The target is an HPr-rel-A system PqqD family protein from Ignavibacteria, or possibly one domain of it. Its site combines a stretch of strand with neighbouring helices and loops. The binder is an antibody Fv.

Target sequence: MTNYKLSSNLAISDNGFLFLSTTGETFTVNDIAKVVLMDLKNDINYKSIFDKLLKEYEVEEKILERDLEDFFNQLNVYNLLEEK

Starting binder: VH: QVQLVQSGAEVKKPGSSVKVSCKASGGTLSYHPVSWVRQAPGQGLEWMGWILAVAGRTNYAQKFQGRVIITADESSNTAYMELNSLKSEDTAVYYCAKDKSDDSIIGISLLSMLFDIWGQGTMVTVSS VL: DIVLTQTPLSLPVSLGDQASISCRSSQSYEFYQRNLGFHWYLQKPGQSPKLLIYKASNRASGVPDRFSGSGSGTDFTLKISRVEAEDLGVYFCSQPHGDPSLTFGAGTKLELK

Predicted starting complex, target first:
Amino acid sequence: MTNYKLSSNLAISDNGFLFLSTTGETFTVNDIAKVVLMDLKNDINYKSIFDKLLKEYEVEEKILERDLEDFFNQLNVYNLLEEK
Amino acid sequence: QVQLVQSGAEVKKPGSSVKVSCKASGGTLSYHPVSWVRQAPGQGLEWMGWILAVAGRTNYAQKFQGRVIITADESSNTAYMELNSLKSEDTAVYYCAKDKSDDSIIGISLLSMLFDIWGQGTMVTVSS
Amino acid sequence: DIVLTQTPLSLPVSLGDQASISCRSSQSYEFYQRNLGFHWYLQKPGQSPKLLIYKASNRASGVPDRFSGSGSGTDFTLKISRVEAEDLGVYFCSQPHGDPSLTFGAGTKLELK
């Protein structure tokens, strides 16, 4: 899970738009997803991201664990991750 | 469940304008484009444009560029479509439609123009 | 801009028939290699369109398994294994392009002989 980075072909806009230049696909993200993506872009590890979200958003730990794992799985399915 | 409720039918004269509203309930318009699609009597579906309310970004079909204005009011959870310089060939049912909502805390959606929720339609009749 | 050509425009059937509807795009949307933007809708008389098949081959919730979608690139097909009365109406295909914009096919009217 920590052996991946965001694709260098992924553009992230301030307004929650993503554009993948290799496929032309466009994605929308919510505010929390945007924070996670910016942390990934800055090479912040999974545990640090998890701990930050748990503290900042008053979310139940079990729900956050499921949703963050699902988010990374979605990034992989959409080919938005590359091996380091 | 998200529902889209549109404003009522209108009768307009050529050269005038119409503004149709589309109010969402059971969810927000924020992170998914709302599209407008029209259908002239006995005809097919014609995409007019979309708005992404949180970004204030629009995209219009070339045919309607310069005549259509799509807006949104996030505080009232309502999208609007205004069509100017009406002609008789603009007589149609006008629909709003949006993508399926994602209720995940950490949400990502592919912008695939998948319309699983449609408004009931608004008949606009343009006649002298 | 792209053009979606549906064939046939009118499809007269008897109940219990197999039906096949074709949708051909004038060009592949090169950046949607997974067919994630290709969808089918059914519009019954007096109703709004309803999603039937999404991402070329996935049935929407509540859609019977007699409906199947297939295809990729420029050529897509919707099949109904045994037509029932509730299946009558107009079928539309759709494909995104650009930033994105959307195009619908002209529609195929499924009607009784």

Binder residues carry HC or LC, for heavy or light chain, and are numbered sequentially along each chain; residues without a prefix belong to the target. At the start, CDR-H3 runs along strand residues T26 to V29 and reaches the helices around I32 and F71. All structures and binding changes here are computed, not measured. Each candidate is built on the baseline, the best design so far.

## Candidate 1

It would seem that HC I106->L with LC F31->W leaves predicted affinity lower. In the baseline, HC I106 sits against I32, A33, L68 and F71, while LC F31 touches T23. The candidate has no reliable pose, so we cannot tell whether the shifted branch or the larger ring is responsible. Both changes are dropped.

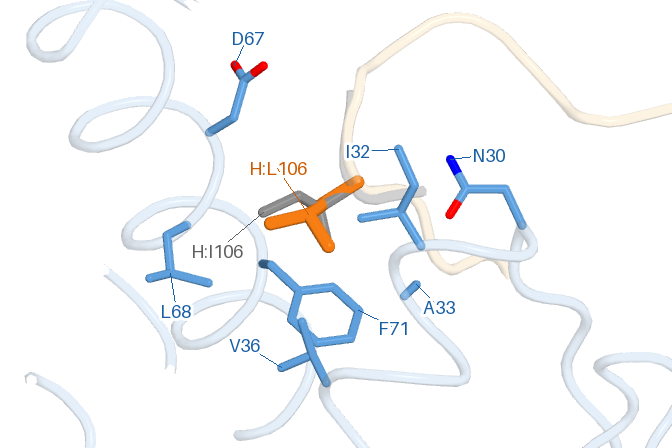
HC I106->L near I32, A33, L68 and F71, with the old side chain gray, the new one orange and target residues blue. Only one of the repeated predictions is pictured each time, with dashes for its possible hydrogen bonds; some don't hold up in repeat predictions, and the text doesn't count them.

## Candidate 2

If HC L111->I is applied, binding is predicted to go up. This CDR-H3 residue keeps its backbone hydrogen bond to T26, and its packing extends from T26 to F17 and T28. Isoleucine branches close to the backbone and favors extended conformations, which may suit pairing with a strand. This becomes the baseline.

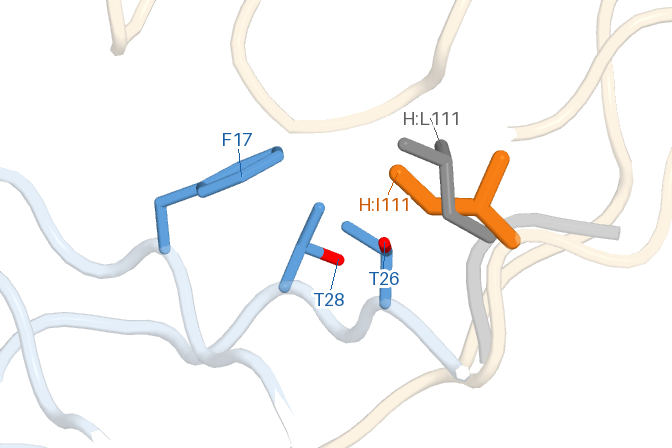
HC L111->I beside F17, T26 and T28.

## Candidate 3

On the matter of HC I108->E with LC F31->G, predicted binding suffers badly. HC I108 lies among F27, V29, F71, Q74 and Y78, a largely nonpolar pocket where a charge is probably costly. Glycine also removes the LC ring that meets T23. Without a dependable pose, either explanation remains conjecture, and the baseline stands.

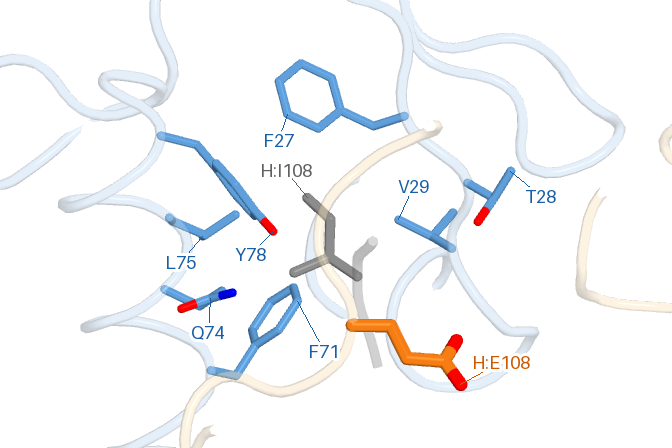
HC I108->E laid onto the baseline pose, among F27, V29, F71, Q74 and Y78.

## Candidate 4

It would seem that HC R57->M with HC S109->Y leaves predicted affinity higher. Methionine in CDR-H2 rests on F17 as arginine did, and tyrosine keeps the serine's backbone hydrogen bond to T28. These unchanged contacts do not explain the gain. Both changes are carried forward.

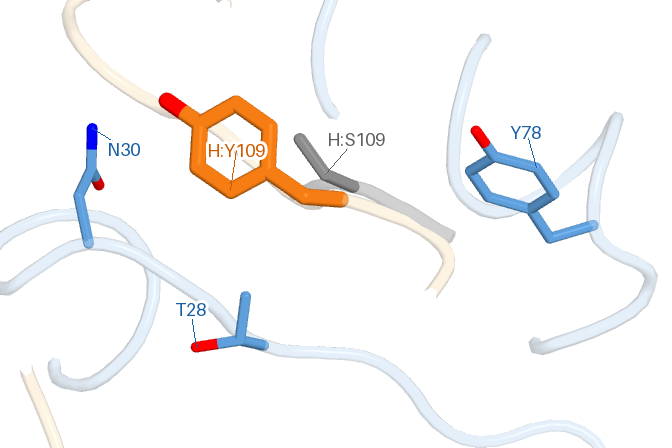
HC S109->Y with T28, N30 and Y78.

## Candidate 5

If HC Y31->F, HC Y109->I, LC F31->W and LC N35->Q are applied together, binding is expected to fall steeply. In the baseline, HC Y31 lies against N30, HC Y109 pairs with T28, LC F31 covers T23 and G24, and LC N35 hydrogen-bonds to E25. The candidate yields no trustworthy pose, so the damage cannot be located. None of the changes is kept.

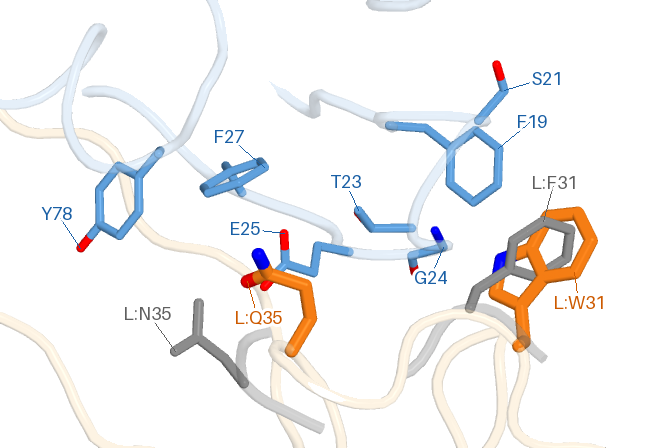
LC F31->W and LC N35->Q laid onto the baseline pose, near T23, G24 and E25.

## Candidate 6

On the matter of HC L110->F, modelled binding suffers greatly. The ring meets E25, F27 and Y78, just as leucine does, and HC I105 even gains contacts with L64 and D67. The contacts therefore do not account for the loss; perhaps a flat, rigid ring fits this spot poorly. Leucine stays.

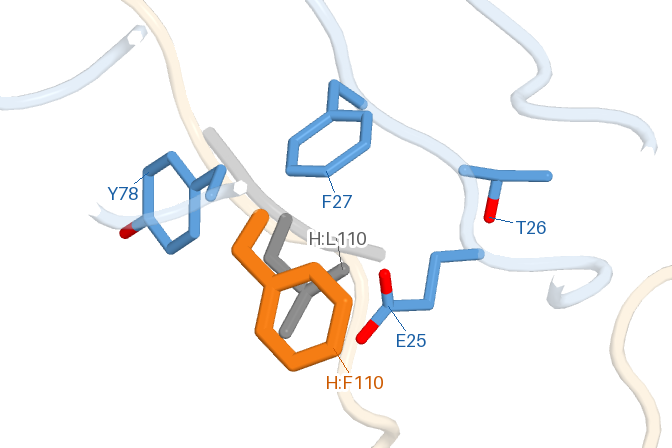
HC L110->F beside E25, F27 and Y78.

## Candidate 7

It would seem that HC I108->L with LC P100->L leaves computed affinity higher. HC L108 gives up V29 but keeps F27, F71, Q74 and Y78, and its backbone now hydrogen-bonds to Q74. In CDR-L3, leucine reaches T26, where proline had no lasting contact. Nearby, HC I105 gains contacts with V59 and D67, while HC S104 loses N30 and HC I106 loses I32. Either change could supply the benefit, and both enter the baseline.

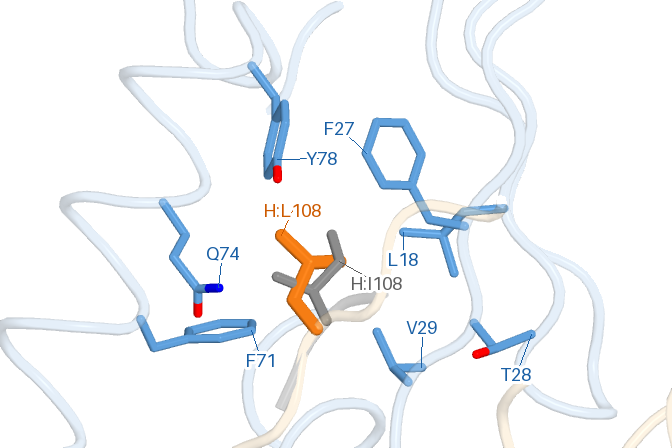
HC I108->L among F27, V29, F71, Q74 and Y78.

## Candidate 8

If HC I105->G and LC R34->A are applied, binding is predicted to go down. Glycine keeps the backbone hydrogen bond to N30 but loses the one to D67, along with the packing against V59, L64 and D67. That stripped surface is a plausible cause. LC R34 has no persistent contact in this baseline, though it pairs with E25 in the starting design, so its removal may matter too. We keep neither change.

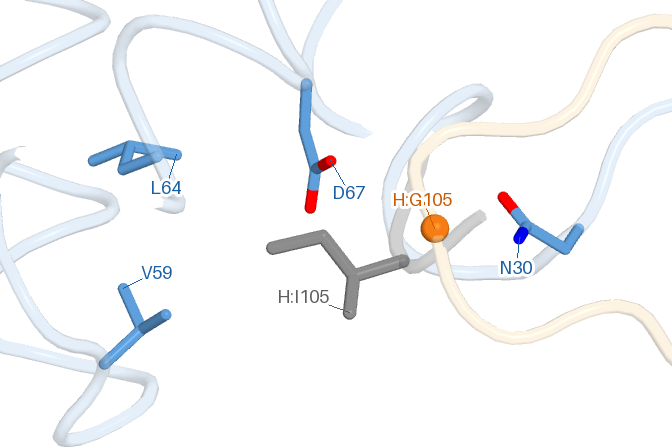
HC I105->G with N30, V59, L64 and D67.

## Candidate 9

On the matter of HC G107->T with LC P96->L, predicted binding improves. Threonine preserves the glycine's backbone hydrogen bonds to N30 and adds side-chain hydrogen bonding and packing there. HC I106 regains I32, while HC Y31 loses V29. LC position 96 stays clear of the target, making threonine the likelier contributor, although it is not tested alone. Both changes are adopted.

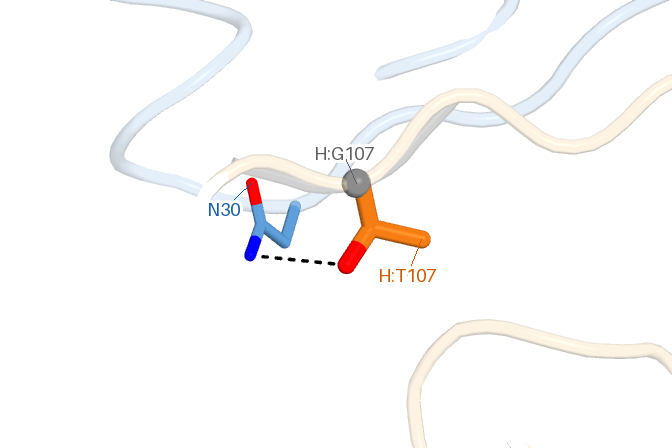
HC G107->T beside N30.

## Candidate 10

It would seem that combining HC M57->E, HC D116->E, LC Y32->H and LC G98->S leaves predicted affinity higher. HC E57 still rests on F17 and adds a hydrogen bond to N15, whose amide can donate to a carboxylate. LC H32 touches T23, where tyrosine touched G24. The other two positions make no sustained contact before or after. The new hydrogen bond may help, but the credit is shared, and the whole set joins the baseline.

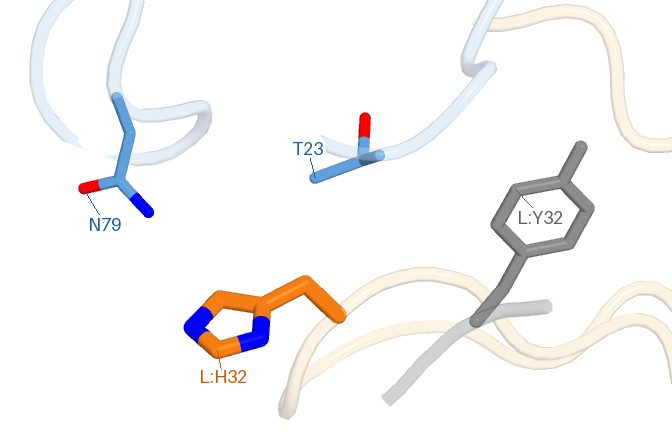
LC Y32->H near T23 and N79, with the old binder laid onto the new pose.

## Candidate 11

If HC L52->I and HC I105->L are applied, binding is expected to stay about flat. HC position 52 still covers F17 and T28. HC L105 trades I63 for I32 while keeping V59, L64, D67 and its backbone hydrogen bonds. Both sites appear to tolerate either isomer, at least in this pairing. The baseline is retained.

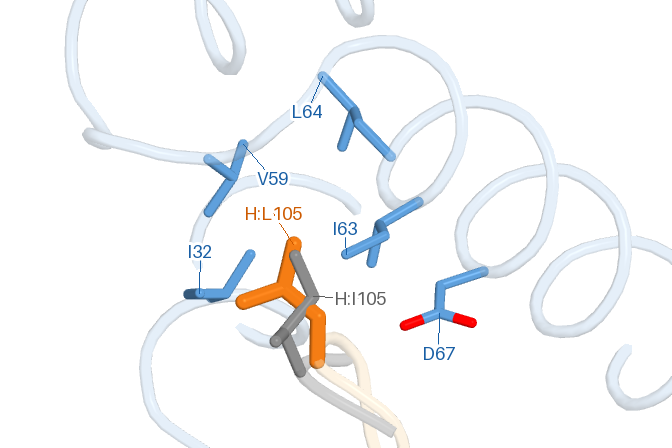
HC I105->L among I32, V59, I63, L64 and D67.

## Candidate 12

On the matter of HC I106->Y with HC Y109->Q, computed binding suffers severely. Tyrosine keeps the isoleucine's partners and also reaches V36, L53 and L64, but neighbouring HC I105 loses its hold on V59 and D67. The larger ring may crowd the space between the helices. HC Q109 keeps the backbone bond to T28, yet losing that position's ring could also be costly. Both changes are discarded.

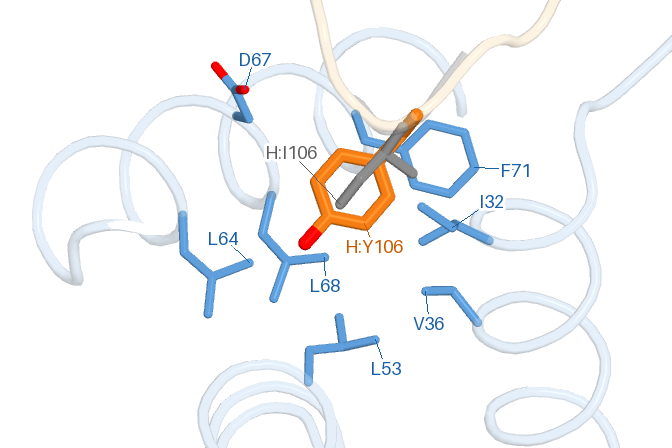
HC I106->Y among I32, V36, L53, L64, L68 and F71.

## Candidate 13

It would seem that HC Y31->H, HC S104->Q, HC L108->F and HC Y109->F together leave predicted affinity far lower. HC F108 extends to L18, V29 and L80 but loses the hydrogen bond to Q74. HC H31 keeps N30 and loses the backbone bond to T28, while HC Q104 leans more on D67 and HC F109 still pairs with T28. The pose shifts, and LC H32 leaves T23. Extra bulk in the pocket may displace the binder, but no change is isolated. The baseline holds.

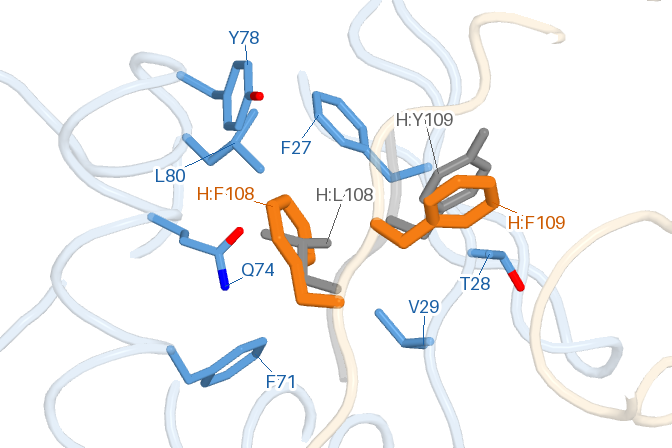
HC L108->F and HC Y109->F near F27, T28, V29, F71, Q74, Y78 and L80.

## Candidate 14

If HC S104->T and HC Y109->D are applied, binding is predicted to drop sharply. Threonine packs against D67, which serine only grazes, and aspartate keeps the backbone bond to T28. HC I106 loses D67 and LC H32 loses T23. Aspartate is a poor strand former and adds charge near an acidic target, either of which might hurt, though the contacts give no clear answer. Neither change is retained.

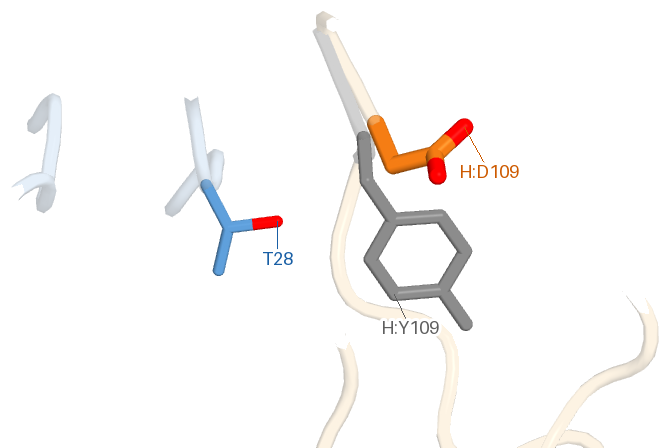
HC Y109->D beside T28.

## Candidate 15

On the matter of HC L110->Y, predicted binding suffers heavily. Tyrosine meets the same E25, F27 and Y78 as leucine. HC I111 gains F27, but HC L108 loses its hydrogen bond to Q74. Since phenylalanine also fares badly here, the aromatic ring is a likelier problem than the hydroxyl. Leucine remains.

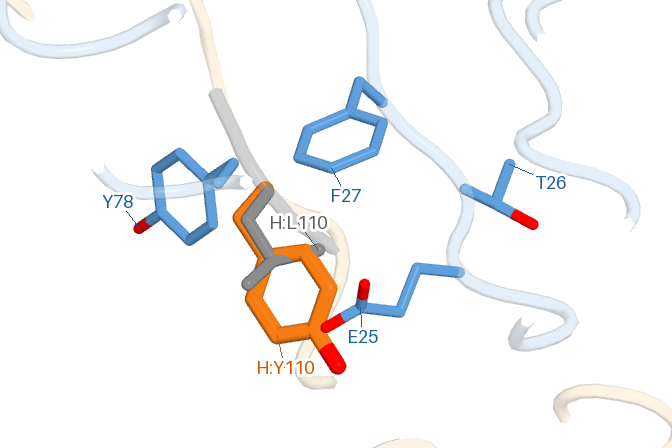
HC L110->Y beside E25, F27 and Y78.

## The resulting design

Candidate 10 is the best overall, with a confidently modelled interface and predicted binding far better than the start. It carries HC R57->E, G107->T, I108->L, S109->Y, L111->I and D116->E, and LC Y32->H, P96->L, G98->S and P100->L.

Final binder: VH: QVQLVQSGAEVKKPGSSVKVSCKASGGTLSYHPVSWVRQAPGQGLEWMGWILAVAGETNYAQKFQGRVIITADESSNTAYMELNSLKSEDTAVYYCAKDKSDDSIITLYLISMLFEIWGQGTMVTVSS VL: DIVLTQTPLSLPVSLGDQASISCRSSQSYEFHQRNLGFHWYLQKPGQSPKLLIYKASNRASGVPDRFSGSGSGTDFTLKISRVEAEDLGVYFCSQLHSDLSLTFGAGTKLELK

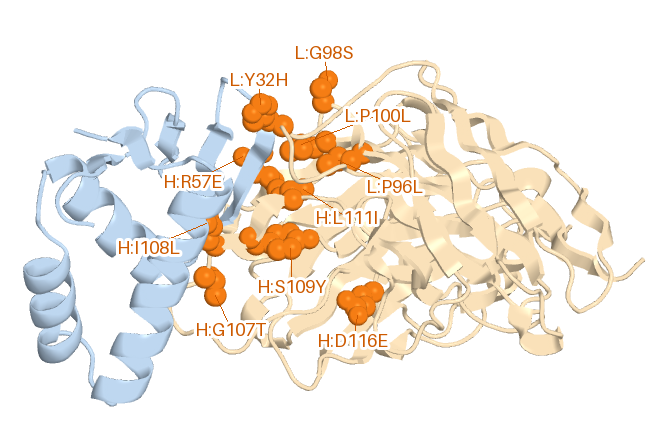
The final complex, with the target pale blue, the binder pale orange and side chains that differ from the start as orange spheres.

The predictions favor a CDR-H3 that pairs its backbone with T26, T28 and N30 and lays medium-sized aliphatic side chains against the target. That means isoleucine or leucine at HC 105 by V59 and L64, isoleucine at HC 106 between the helices, and leucine at HC 108 and HC 110 against F27 and Y78. The best single-change evidence supports isoleucine at HC 111 and argues against aromatic rings at HC 110.

Other preferences rest on combined changes: threonine at HC 107 for N30, glutamate at HC 57 for N15, leucine at LC 100 for T26, and tyrosine at HC 109, whose advantage the contacts leave unexplained. On similarly mixed evidence, the predictions advise against rings at HC 106 or HC 108, charge at HC 108, glycine at HC 105, and replacing LC F31. A side chain that touches more of this target does not necessarily fit it better.